# An antibody Fv against a Sutterellaceae acetyltransferase

A histidine marks this site on an acetyltransferase from Sutterellaceae. It sits in a loop between a pair of acidic residues and a pair of glycines, near a helical face that carries aromatic and aliphatic side chains. The binder is an antibody Fv. The structures and binding effects described here all come from computational prediction, not from experiments at the bench.

Target sequence, possibly one domain of the protein: MIICELKNNQRTDALVSELVDIWEDSVRATHSFLTHADIETIKLYVPHAIKAVPHLFVARENTGSIHGFLGISGQKIEMLFIATQYRGHGLGKKLIQETMSLYPITDVVVNEQNQQAIGFYEHMGFEVYDRSAIDEHGGTFPILFMRKP

Starting design: VH: QVQLVQSGAEVKKPGSSVKVSCKASGGYISIIAIGWVRQAPGQGLEWVGSVIPVPDTTNYARKFQGRVTITADKSSNIAYMELTSLRFEDTAVYYCARMAWSRGDPGDDTDQYFLDVWGQGTTVTVSS VL: QSALTQPPSASGSPGQSVTISCTGTYNDVGNLDGVSWYQQHAGKVPKLMIFEVNKRLSGVPDRFSGSKSGNTASLTVSGLQAEDEADYYCSSYDTSKKRIVFGGGTKLTVL

Modelled complex:
């Protein structure tokens, strides 16, 4: 298992498509409060978000399959997704820990209804400091703002 | 955090047209529904209409049918409201706002809408 | 005729409670399950205070509360302060016409 940063010119259409599949698989498993239509709407902009994020890290098996990815903008985690078949093996923690040696990460935003993610970030030392009842899409899916002291 | 920034104030003659812009940041107009509200001097809030980007759908208040066009440019992340055949009574502050939504009654797909993020407003003055 | 009716004015002294009503005139807006309330100080942008009848937006003081009974929604401002002097609008979504409707607004005066 190798964790590496991908520059913008390495984010080919094929790679982005693989990351979108991981995103969709993970979101369908962890965000039961979103309908199929909600996810399809969000999916329209996910490729652009992956291409635009300043720092993108992937966890890759030697022969090619990507098991998860982490996107960072400034000091904030913009995205962290692990393929469901590879969850429970500490990969999310490893992605954060290895990237923190390069970029300080202090902030993340999580859905309040995603208790598993909240517990994960609290274990990583993040603490809730604010809440919004309305998410970035305008839906009434509450979000928590978390910061590492 | 979504923010909406509108174009500057306009002074127009009767019979002309105005086009107000509303640039989104911290969010994507491709998935954000935008509503337009106006307020004449000393008056209340009045609904003008909306654009919903998927499917690309507009709804206009009956009072403005035939005179208003509301659009969204996904590539620039800007929504527009154009009002034609301007009258003195169209003098108002025009706001854009994000249409946030919630699900209706449990077991029903009827969504409700409200305006949680507002632009700063654009004053349009119609005078000769 | 407006689909949402508010009194044109309301008043109270500092520390008192004031309730502003919002009554729906059609079934499409009359159930008011999605009613929202906006505060607007003179010369300022409207600000969302309450949505879904009684849910406060983050940063809105808990002395602002919402309720409904039948086709009438209410905004209650308790512990009235001078800064609460503003115009207040109720709003609901007309599901049949697919548009937002506003009440006429209530000017709240702090005496």
């Amino acid at each position: 298992m190798i964790i590496c940063e991908l520059k913008n010119n390495q984010r080919t259409d094929a790679l982005v498509s693989e990351l979108v599949d991981i995103w969709e698989d993970s979101v369908r498993a962890t965000h039961s409060f979103l309908t199929h239509a909600d996810i399809e709407t969000i999916k329209l902009y996910v490729p652009h978000a992956i291409k635009a994020v300043p720092h993108l890290f992937v966890a890759r098996e030697n022969t090619g399959s990507i098991h998860g990815f982490l996107g960072i903008s400034g000091q904030k985690i913009e995205m962290l997704f692990i393929a469901t078949q590879y969850r429970g093996h500490g990969l999310g923690k490893k992605l954060i820990q290895e990237t923190m040696s390069l970029y300080p990460i202090t902030d993340v935003v999580v859905n309040e209804q995603n208790q598993q993610a909240i517990g994960f970030y609290e274990h990583m030392g993040f603490e809730v400091y604010d809440r919004s009842a309305i998410d970035e899409h305008g839906g009434t899916f509450p979000i928590l703002f978390m910061r590492k002291p | 955090q979504v923010q909406l920034v509108q174009s500057g104030a306009e002074v127009k003659k009767p019979g002309s047209s105005v086009k107000v812009s509303c640039k989104a940041s911290g969010g994507y107009i491709s998935i954000i529904a935008i509503g337009w509200v106006r307020q004449a001097p000393g008056q209340g809030l009045e609904w003008v209409g909306s654009v919903i980007p998927v499917p690309d759908t507009t709804n206009y208040a009956r009072k403005f049918q035939g005179r208003v066009t509301i659009t969204a440019d996904k590539s620039s992340n800007i929504a527009y409201m154009e009002l034609t055949s301007l009258r003195f009574e169209d003098t108002a502050v025009y706001y854009c706002a994000r249409m946030a939504w919630s699900r209706g009654d449990p077991g029903d797909d009827t969504d409700q809408y409200f305006l949680d993020v507002w632009g700063q407003g654009t004053t349009v003055t119609v005078s000769s | 005729q407006s689909a949402l009716t508010q009194p044109p004015s309301a008043s109270g002294s500092p520390g008192q409670s004031v309730t502003i009503s919002c009554t729906g005139t059609y079934n499409d807006v009359g159930n008011l399950d999605g009613v929202s309330w906006y505060q607007q100080h003179a010369g300022k942008v409207p600000k969302l205070m309450i949505f879904e009848v009684n849910k406060r937006l983050s940063g809105v003081p808990d002395r602002f509360s919402g309720s409904k009974s039948g086709n009438t929604a209410s905004l209650t401002v308790s512990g009235l302060q001078a800064e609460d002097e503003a115009d207040y609008y109720c709003s609901s979504y007309d599901t049949s016409k697919k548009r937002i409707v506003f009440g006429g607004g209530t000017k709240l005066t702090v005496l």

Numbering runs sequentially along each chain and follows no antibody scheme. Binder residues are labelled heavy-chain or light-chain, and each mutant is built on and compared with the working design, the best one so far.

## The His137 loop and its flanks

Heavy-chain R98M makes a far poorer predicted binder and is dropped. In the working design, this CDR-H3 arginine hydrogen-bonds to the backbone of target Asp135 and Glu136 and rests against Gly138. Methionine has a similar length but no charge and no side-chain hydrogen-bond donor, so it probably cannot hold the loop. The model finds no reliable placement for the mutant, leaving its contacts unknown.

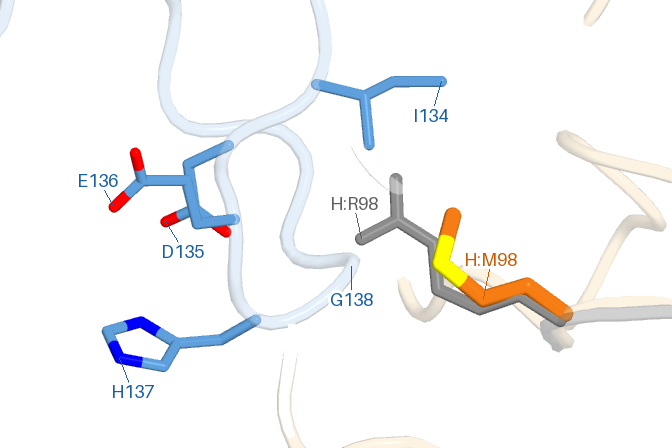
Heavy-chain R98M overlaid on the earlier design's pose beside target Asp135, Glu136 and Gly138, with the old side chain gray, the new one orange and target residues blue. These views use one predicted model apiece and draw its polar contacts as dashes; the description keeps to bonds found in a majority of the models.

With heavy-chain Y28N, in CDR-H1, predicted affinity falls. The tyrosine lies against target Tyr45 and His48 on the helical face, whereas asparagine only grazes His48. New contacts from heavy-chain Gln1 to target Phe145 and heavy-chain Val54 to target Tyr45 apparently do not make up for the lost ring. The tyrosine stays.

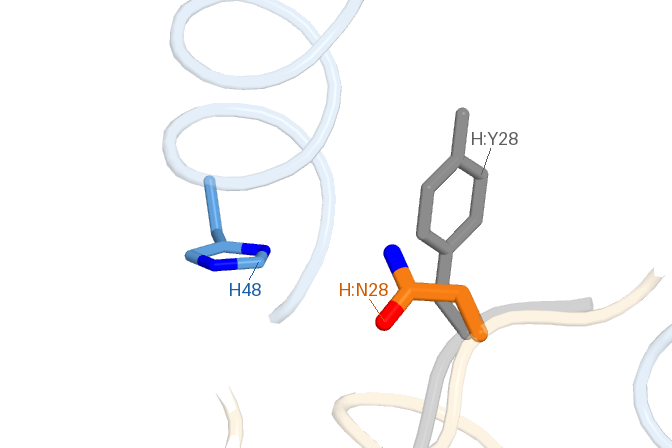
Heavy-chain Y28N near target His48, with the old binder overlaid on the new pose.

Heavy-chain F114L combined with light-chain F51Y ranks lower, and neither edit is kept. Heavy-chain Phe114 in CDR-H3 covers target Ile134 and Thr140, which leucine hardly reaches. In the light-chain framework, Phe51 meets target Ala133 and Thr140, while tyrosine retains only Thr140. Contacts around target His48 also shuffle. Looser packing along the loop may explain the decline, but either edit could be responsible.

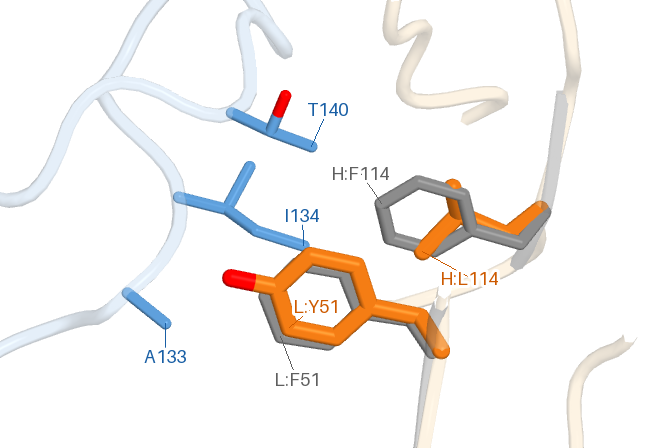
Light-chain F51Y and heavy-chain F114L beside target Ala133, Ile134 and Thr140, with the old binder overlaid on the new pose.

## CDR-H3 and the neighbouring light chain

For heavy-chain P106D with D111L, the predicted effect is positive, and this mutant becomes the working design. Heavy-chain position 106 makes no lasting contact with either residue. Heavy-chain Asp111 makes none either, but its leucine replacement reaches target Thr41, whose methyl group suits a nonpolar neighbour. Heavy-chain Tyr28 gives up target His48 and gains Ala52, while heavy-chain Ile31 and Val54 take up His48. The gain could come from the new packing or a change in CDR-H3 shape, and cannot be assigned to one edit.

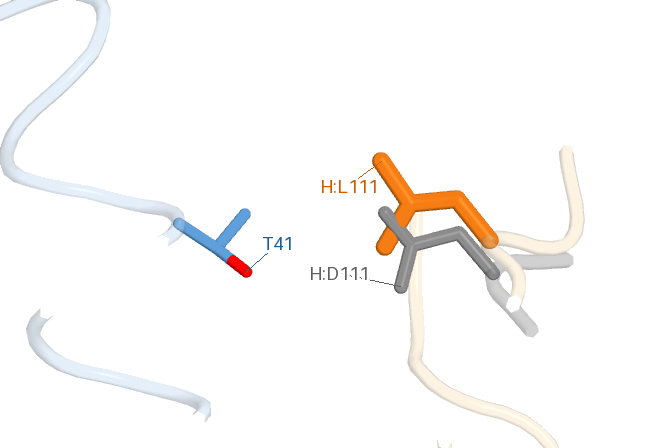
Heavy-chain D111L beside target Thr41, with the old binder overlaid on the new pose.

Light-chain N31D leaves predicted affinity about level and is not adopted. This CDR-L1 position has no persistent contact with the target as asparagine or aspartate, so the added charge seems to matter little here.

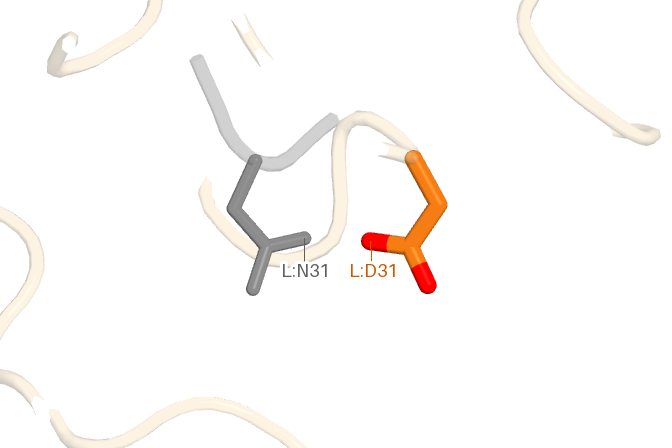
Light-chain N31D, with no target residue close enough to be drawn.

A mutant carrying heavy-chain S102M and light-chain F51S is a poorer predicted binder and is set aside. Heavy-chain Ser102 sits against target Thr140, which the longer methionine only brushes. Light-chain Phe51 now spans target Ala133, Ile134 and Thr140, and serine holds none of them. Light-chain Glu52 also trades its hydrogen bond to Thr140 for simple contact. Removing the ring's nonpolar cover is a plausible cause, though the edits are not separated.

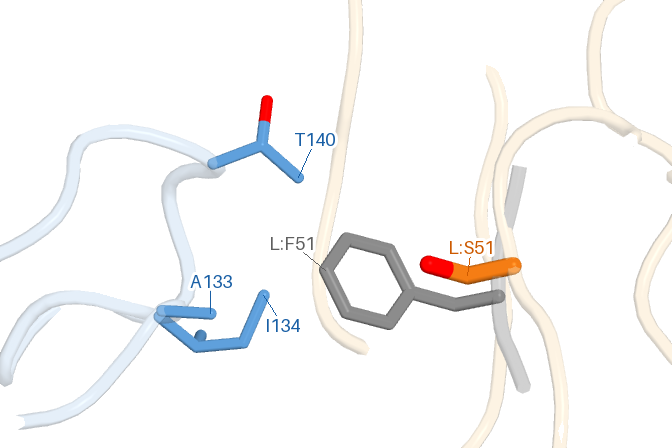
Light-chain F51S beside target Ala133, Ile134 and Thr140.

Predicted affinity falls with heavy-chain W101N. The tryptophan bridges the helical face and the loop, touching target Thr41, Tyr45, Gly138, Gly139 and Phe141 and hydrogen-bonding to the His137 backbone. Asparagine preserves the main-chain pairing with Gly138 and Thr140 and adds a bond to the Gly138 backbone, but loses the packing and the His137 bond. Heavy-chain Arg103 lets go of target Ala37 as well. Glycines leave room for a flat ring to lie close, which is probably why polar bonds alone do not replace the tryptophan. The edit is dropped.

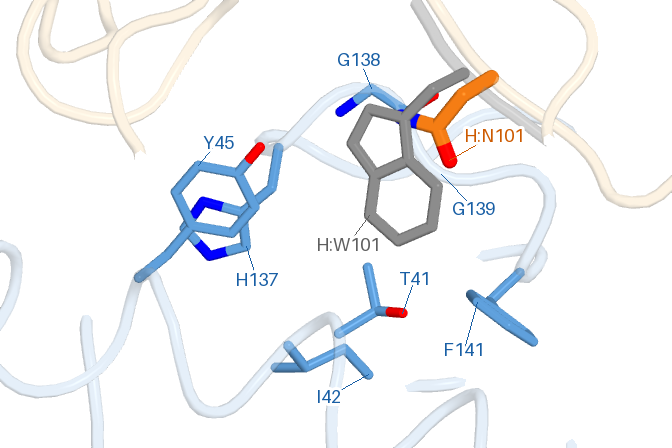
Heavy-chain W101N among target Thr41, Tyr45, His137, Gly138, Gly139 and Phe141.

Heavy-chain R98H together with light-chain E52W ranks far lower and goes no further. The edits remove the arginine's bonds to the backbone of target Asp135 and Glu136, and the CDR-L2 glutamate that bonds to target Thr140. No dependable pose emerges. Histidine is shorter than arginine and mostly neutral, so the result fits the methionine mutant, although the bulky tryptophan may contribute too.

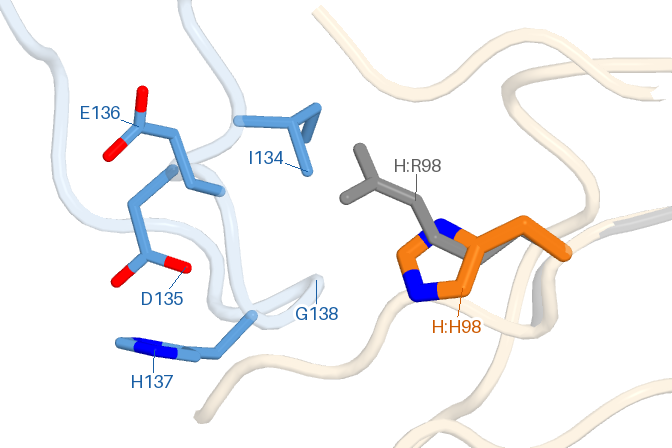
Heavy-chain R98H overlaid on the earlier design's pose beside target Asp135, Glu136 and Gly138.

Heavy-chain Q112R gives a better predicted binder and is carried into the working design. Neither glutamine nor arginine has a stable contact with the target, so contacts do not explain the gain. Added positive charge might suit a site containing target Asp38, Asp135 and Glu136, but that is conjecture.

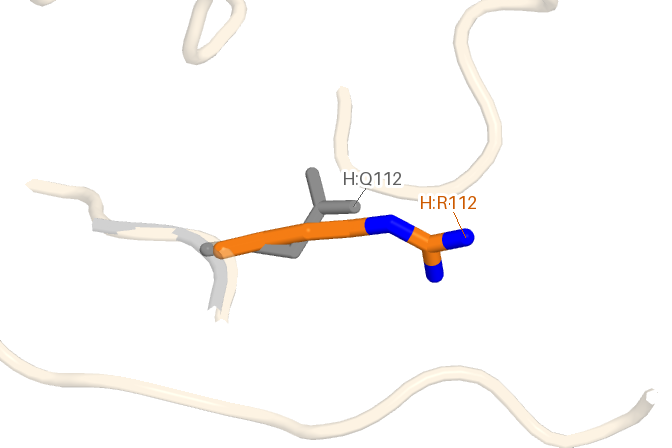
Heavy-chain Q112R, with no target residue close enough to be drawn.

## The helical face

The predicted effect of heavy-chain I31E with R103W is strongly negative, so both are discarded. Heavy-chain Ile31 in CDR-H1 nestles among target Tyr45, His48, Ala49 and His137. Glutamate keeps Tyr45 and His137, even hydrogen-bonding to the latter, but loses His48 and Ala49. In CDR-H3, tryptophan retains the arginine's contact with target Ala37 and a hydrogen bond to Thr41, but gives up the salt bridge to Asp38 and the bond to the Ala37 backbone. Placing a charge among rings and breaking an ion pair could both be costly, and their shares are unknown.

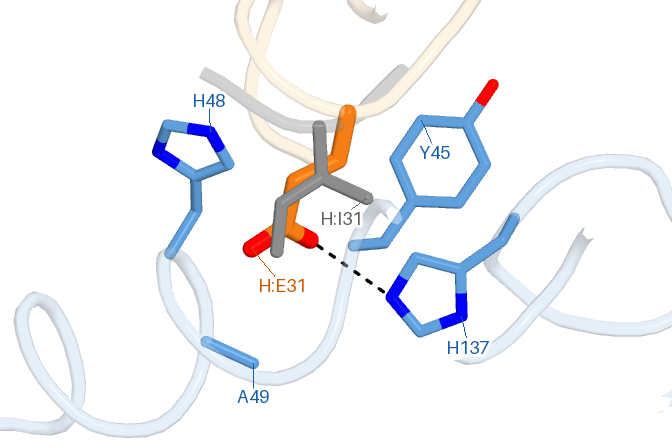
Heavy-chain I31E among target Tyr45, His48, Ala49 and His137.

Heavy-chain I31F paired with L111V ranks lower and is not retained. Phenylalanine keeps the isoleucine's contacts with target Tyr45, His48 and His137 but misses Ala49. The shorter valine no longer reaches target Thr41 as the leucine does. Heavy-chain Trp101 also loses Thr41, and heavy-chain Arg103 loses its bond to the target Ala37 backbone. Both edits stay hydrophobic, which suggests that shape matters for at least one of them.

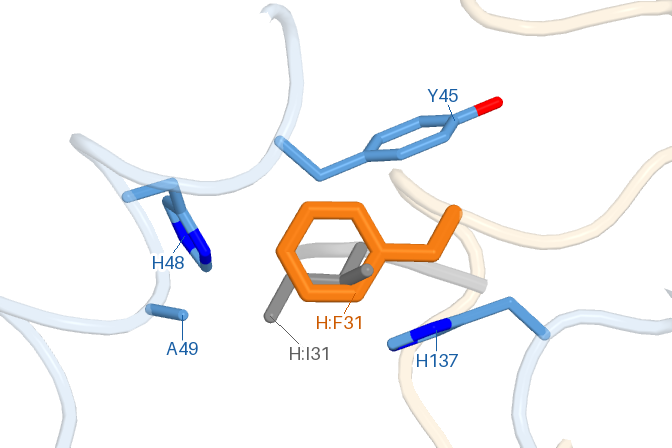
Heavy-chain I31F among target Tyr45, His48, Ala49 and His137.

With heavy-chain D109Q, in CDR-H3, predicted affinity rises, and the working design takes on the edit. The aspartate has no regular target contact, and glutamine only skims target Ala37. Elsewhere, heavy-chain Tyr28 gains packing and a hydrogen bond with target Glu78, while heavy-chain Leu111 slips off target Thr41. The benefit may be indirect, through the new tyrosine bond or the removal of a negative charge near target Asp38.

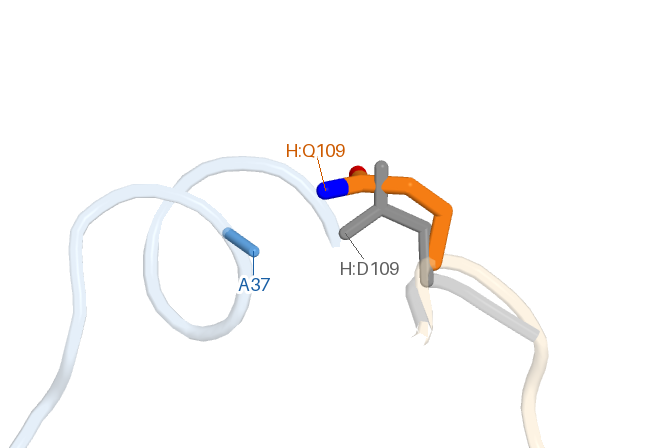
Heavy-chain D109Q near target Ala37.

Heavy-chain V54S is a much poorer predicted binder and is dropped. The CDR-H2 valine fits against target Leu44, Tyr45 and His48, all of which serine touches only faintly. Heavy-chain Tyr28 loses target Glu78, and heavy-chain Ile31 loses target Ala49. A small polar residue probably leaves this largely nonpolar patch underfilled and unsettles CDR-H1 beside it.

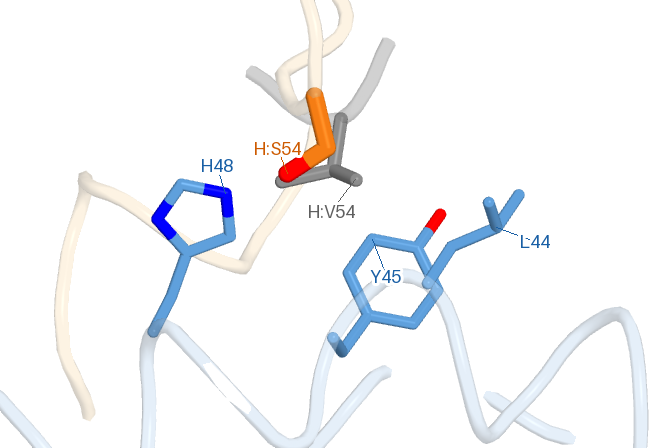
Heavy-chain V54S beside target Leu44, Tyr45 and His48.

Predicted affinity falls sharply with heavy-chain V54P, so the valine remains. Of the valine's target partners, proline keeps only Leu44, and the same CDR-H1 contacts with target Glu78 and Ala49 disappear. Proline is nonpolar but folds back onto its own backbone. Together with the serine result, this suggests that the patch needs a side chain that projects into it.

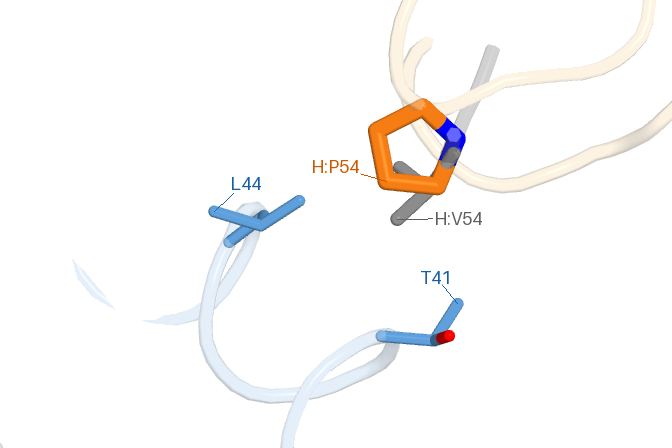
Heavy-chain V54P near target Thr41 and Leu44, with the old binder overlaid on the new pose.

Heavy-chain V54P combined with F114L ranks lower than the working design, though by less than the proline alone, and is not kept. Here proline meets target Leu44 and His48 but still misses the valine's Tyr45 contact, and CDR-H1 again loses target Glu78 and Ala49. Leucine scarcely contacts target Ile134 and Thr140, where the phenylalanine packs. The retained His48 contact may soften the fall, but how the leucine could bring that about is unclear. F114L therefore cannot be assumed harmful by itself.

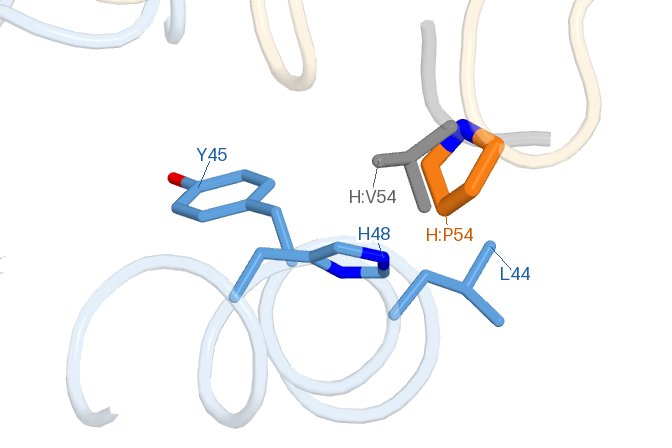
Heavy-chain V54P beside target Leu44, Tyr45 and His48.

## Around Glu136 and His137

For heavy-chain R98K, the predicted effect is negative, though milder than with methionine. Lysine keeps the arginine's hydrogen bond to the target Asp135 backbone, but merely rests against Glu136 and no longer meets Gly138. Heavy-chain Ile32 also loses target His137. A positive, hydrogen-bonding tip seems to preserve part of the grip, while arginine's broad guanidinium group can span neighbouring backbone carbonyls. The arginine stays.

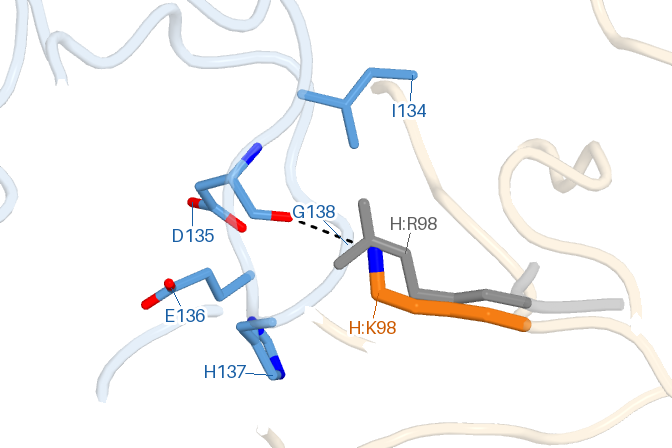
Heavy-chain R98K beside target Asp135, Glu136, His137 and Gly138.

Heavy-chain I32V with light-chain L57F ranks lower, leaving the working design unchanged. In CDR-H1, valine touches target His137 as isoleucine does. In CDR-L2, phenylalanine firms up the leucine's marginal contact with target Ile134, and light-chain Ser58 gains a hydrogen bond to the target Ala133 backbone. Heavy-chain Tyr28, however, loses its hydrogen bond to target Glu78. The contacts do not clearly explain the decline, and added contact evidently need not raise predicted affinity.

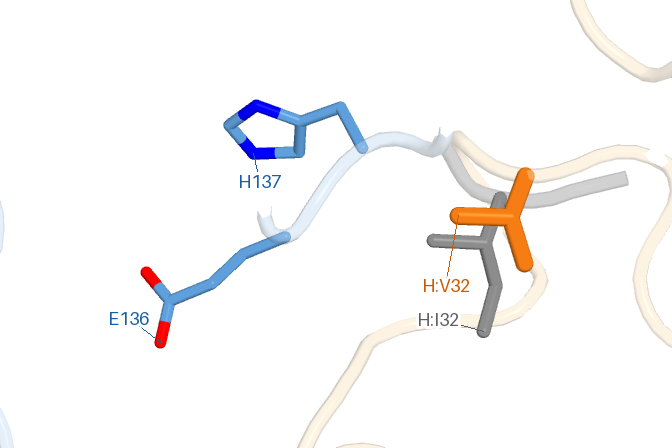
Heavy-chain I32V beside target Glu136 and His137.

## The interface as a whole

The best design overall carries heavy-chain P106D, D109Q, D111L and Q112R. It is a far better predicted binder than the start, with a confidently modelled interface. All these edits lie in CDR-H3 and none makes a firm target contact in the final model, so they probably act through loop shape or overall charge.

Final design: VH: QVQLVQSGAEVKKPGSSVKVSCKASGGYISIIAIGWVRQAPGQGLEWVGSVIPVPDTTNYARKFQGRVTITADKSSNIAYMELTSLRFEDTAVYYCARMAWSRGDDGDQTLRYFLDVWGQGTTVTVSS VL: QSALTQPPSASGSPGQSVTISCTGTYNDVGNLDGVSWYQQHAGKVPKLMIFEVNKRLSGVPDRFSGSKSGNTASLTVSGLQAEDEADYYCSSYDTSKKRIVFGGGTKLTVL

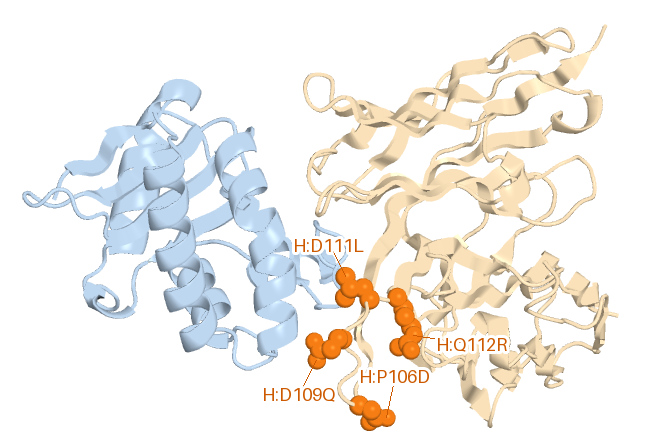
The whole final complex, with the target pale blue, the binder pale orange and side chains that differ from the start as orange spheres.

On the target loop, the predictions favor arginine at heavy-chain 98 for the Asp135 and Glu136 backbone, and tryptophan at heavy-chain 101 over Gly138, Gly139 and Phe141. On the helical face, they favor valine at heavy-chain 54 against Leu44, Tyr45 and His48, and tyrosine at heavy-chain 28, which ends up beside Ala52 and Glu78.

Support for other positions comes from combined edits and is less certain. It points to a branched aliphatic residue at heavy-chain 31, arginine at heavy-chain 103 opposite target Asp38, and phenylalanine at light-chain 51 over target Ala133, Ile134 and Thr140. The case for phenylalanine at heavy-chain 114 is mixed.

The predictions argue against replacing heavy-chain Arg98, even with lysine, against swapping the rings at heavy-chain 28 or 101 for a small polar side chain, and against serine or proline at heavy-chain 54. They favor keeping these anchors and tuning the CDR-H3 residues around them, where less negative charge appears to suit this target.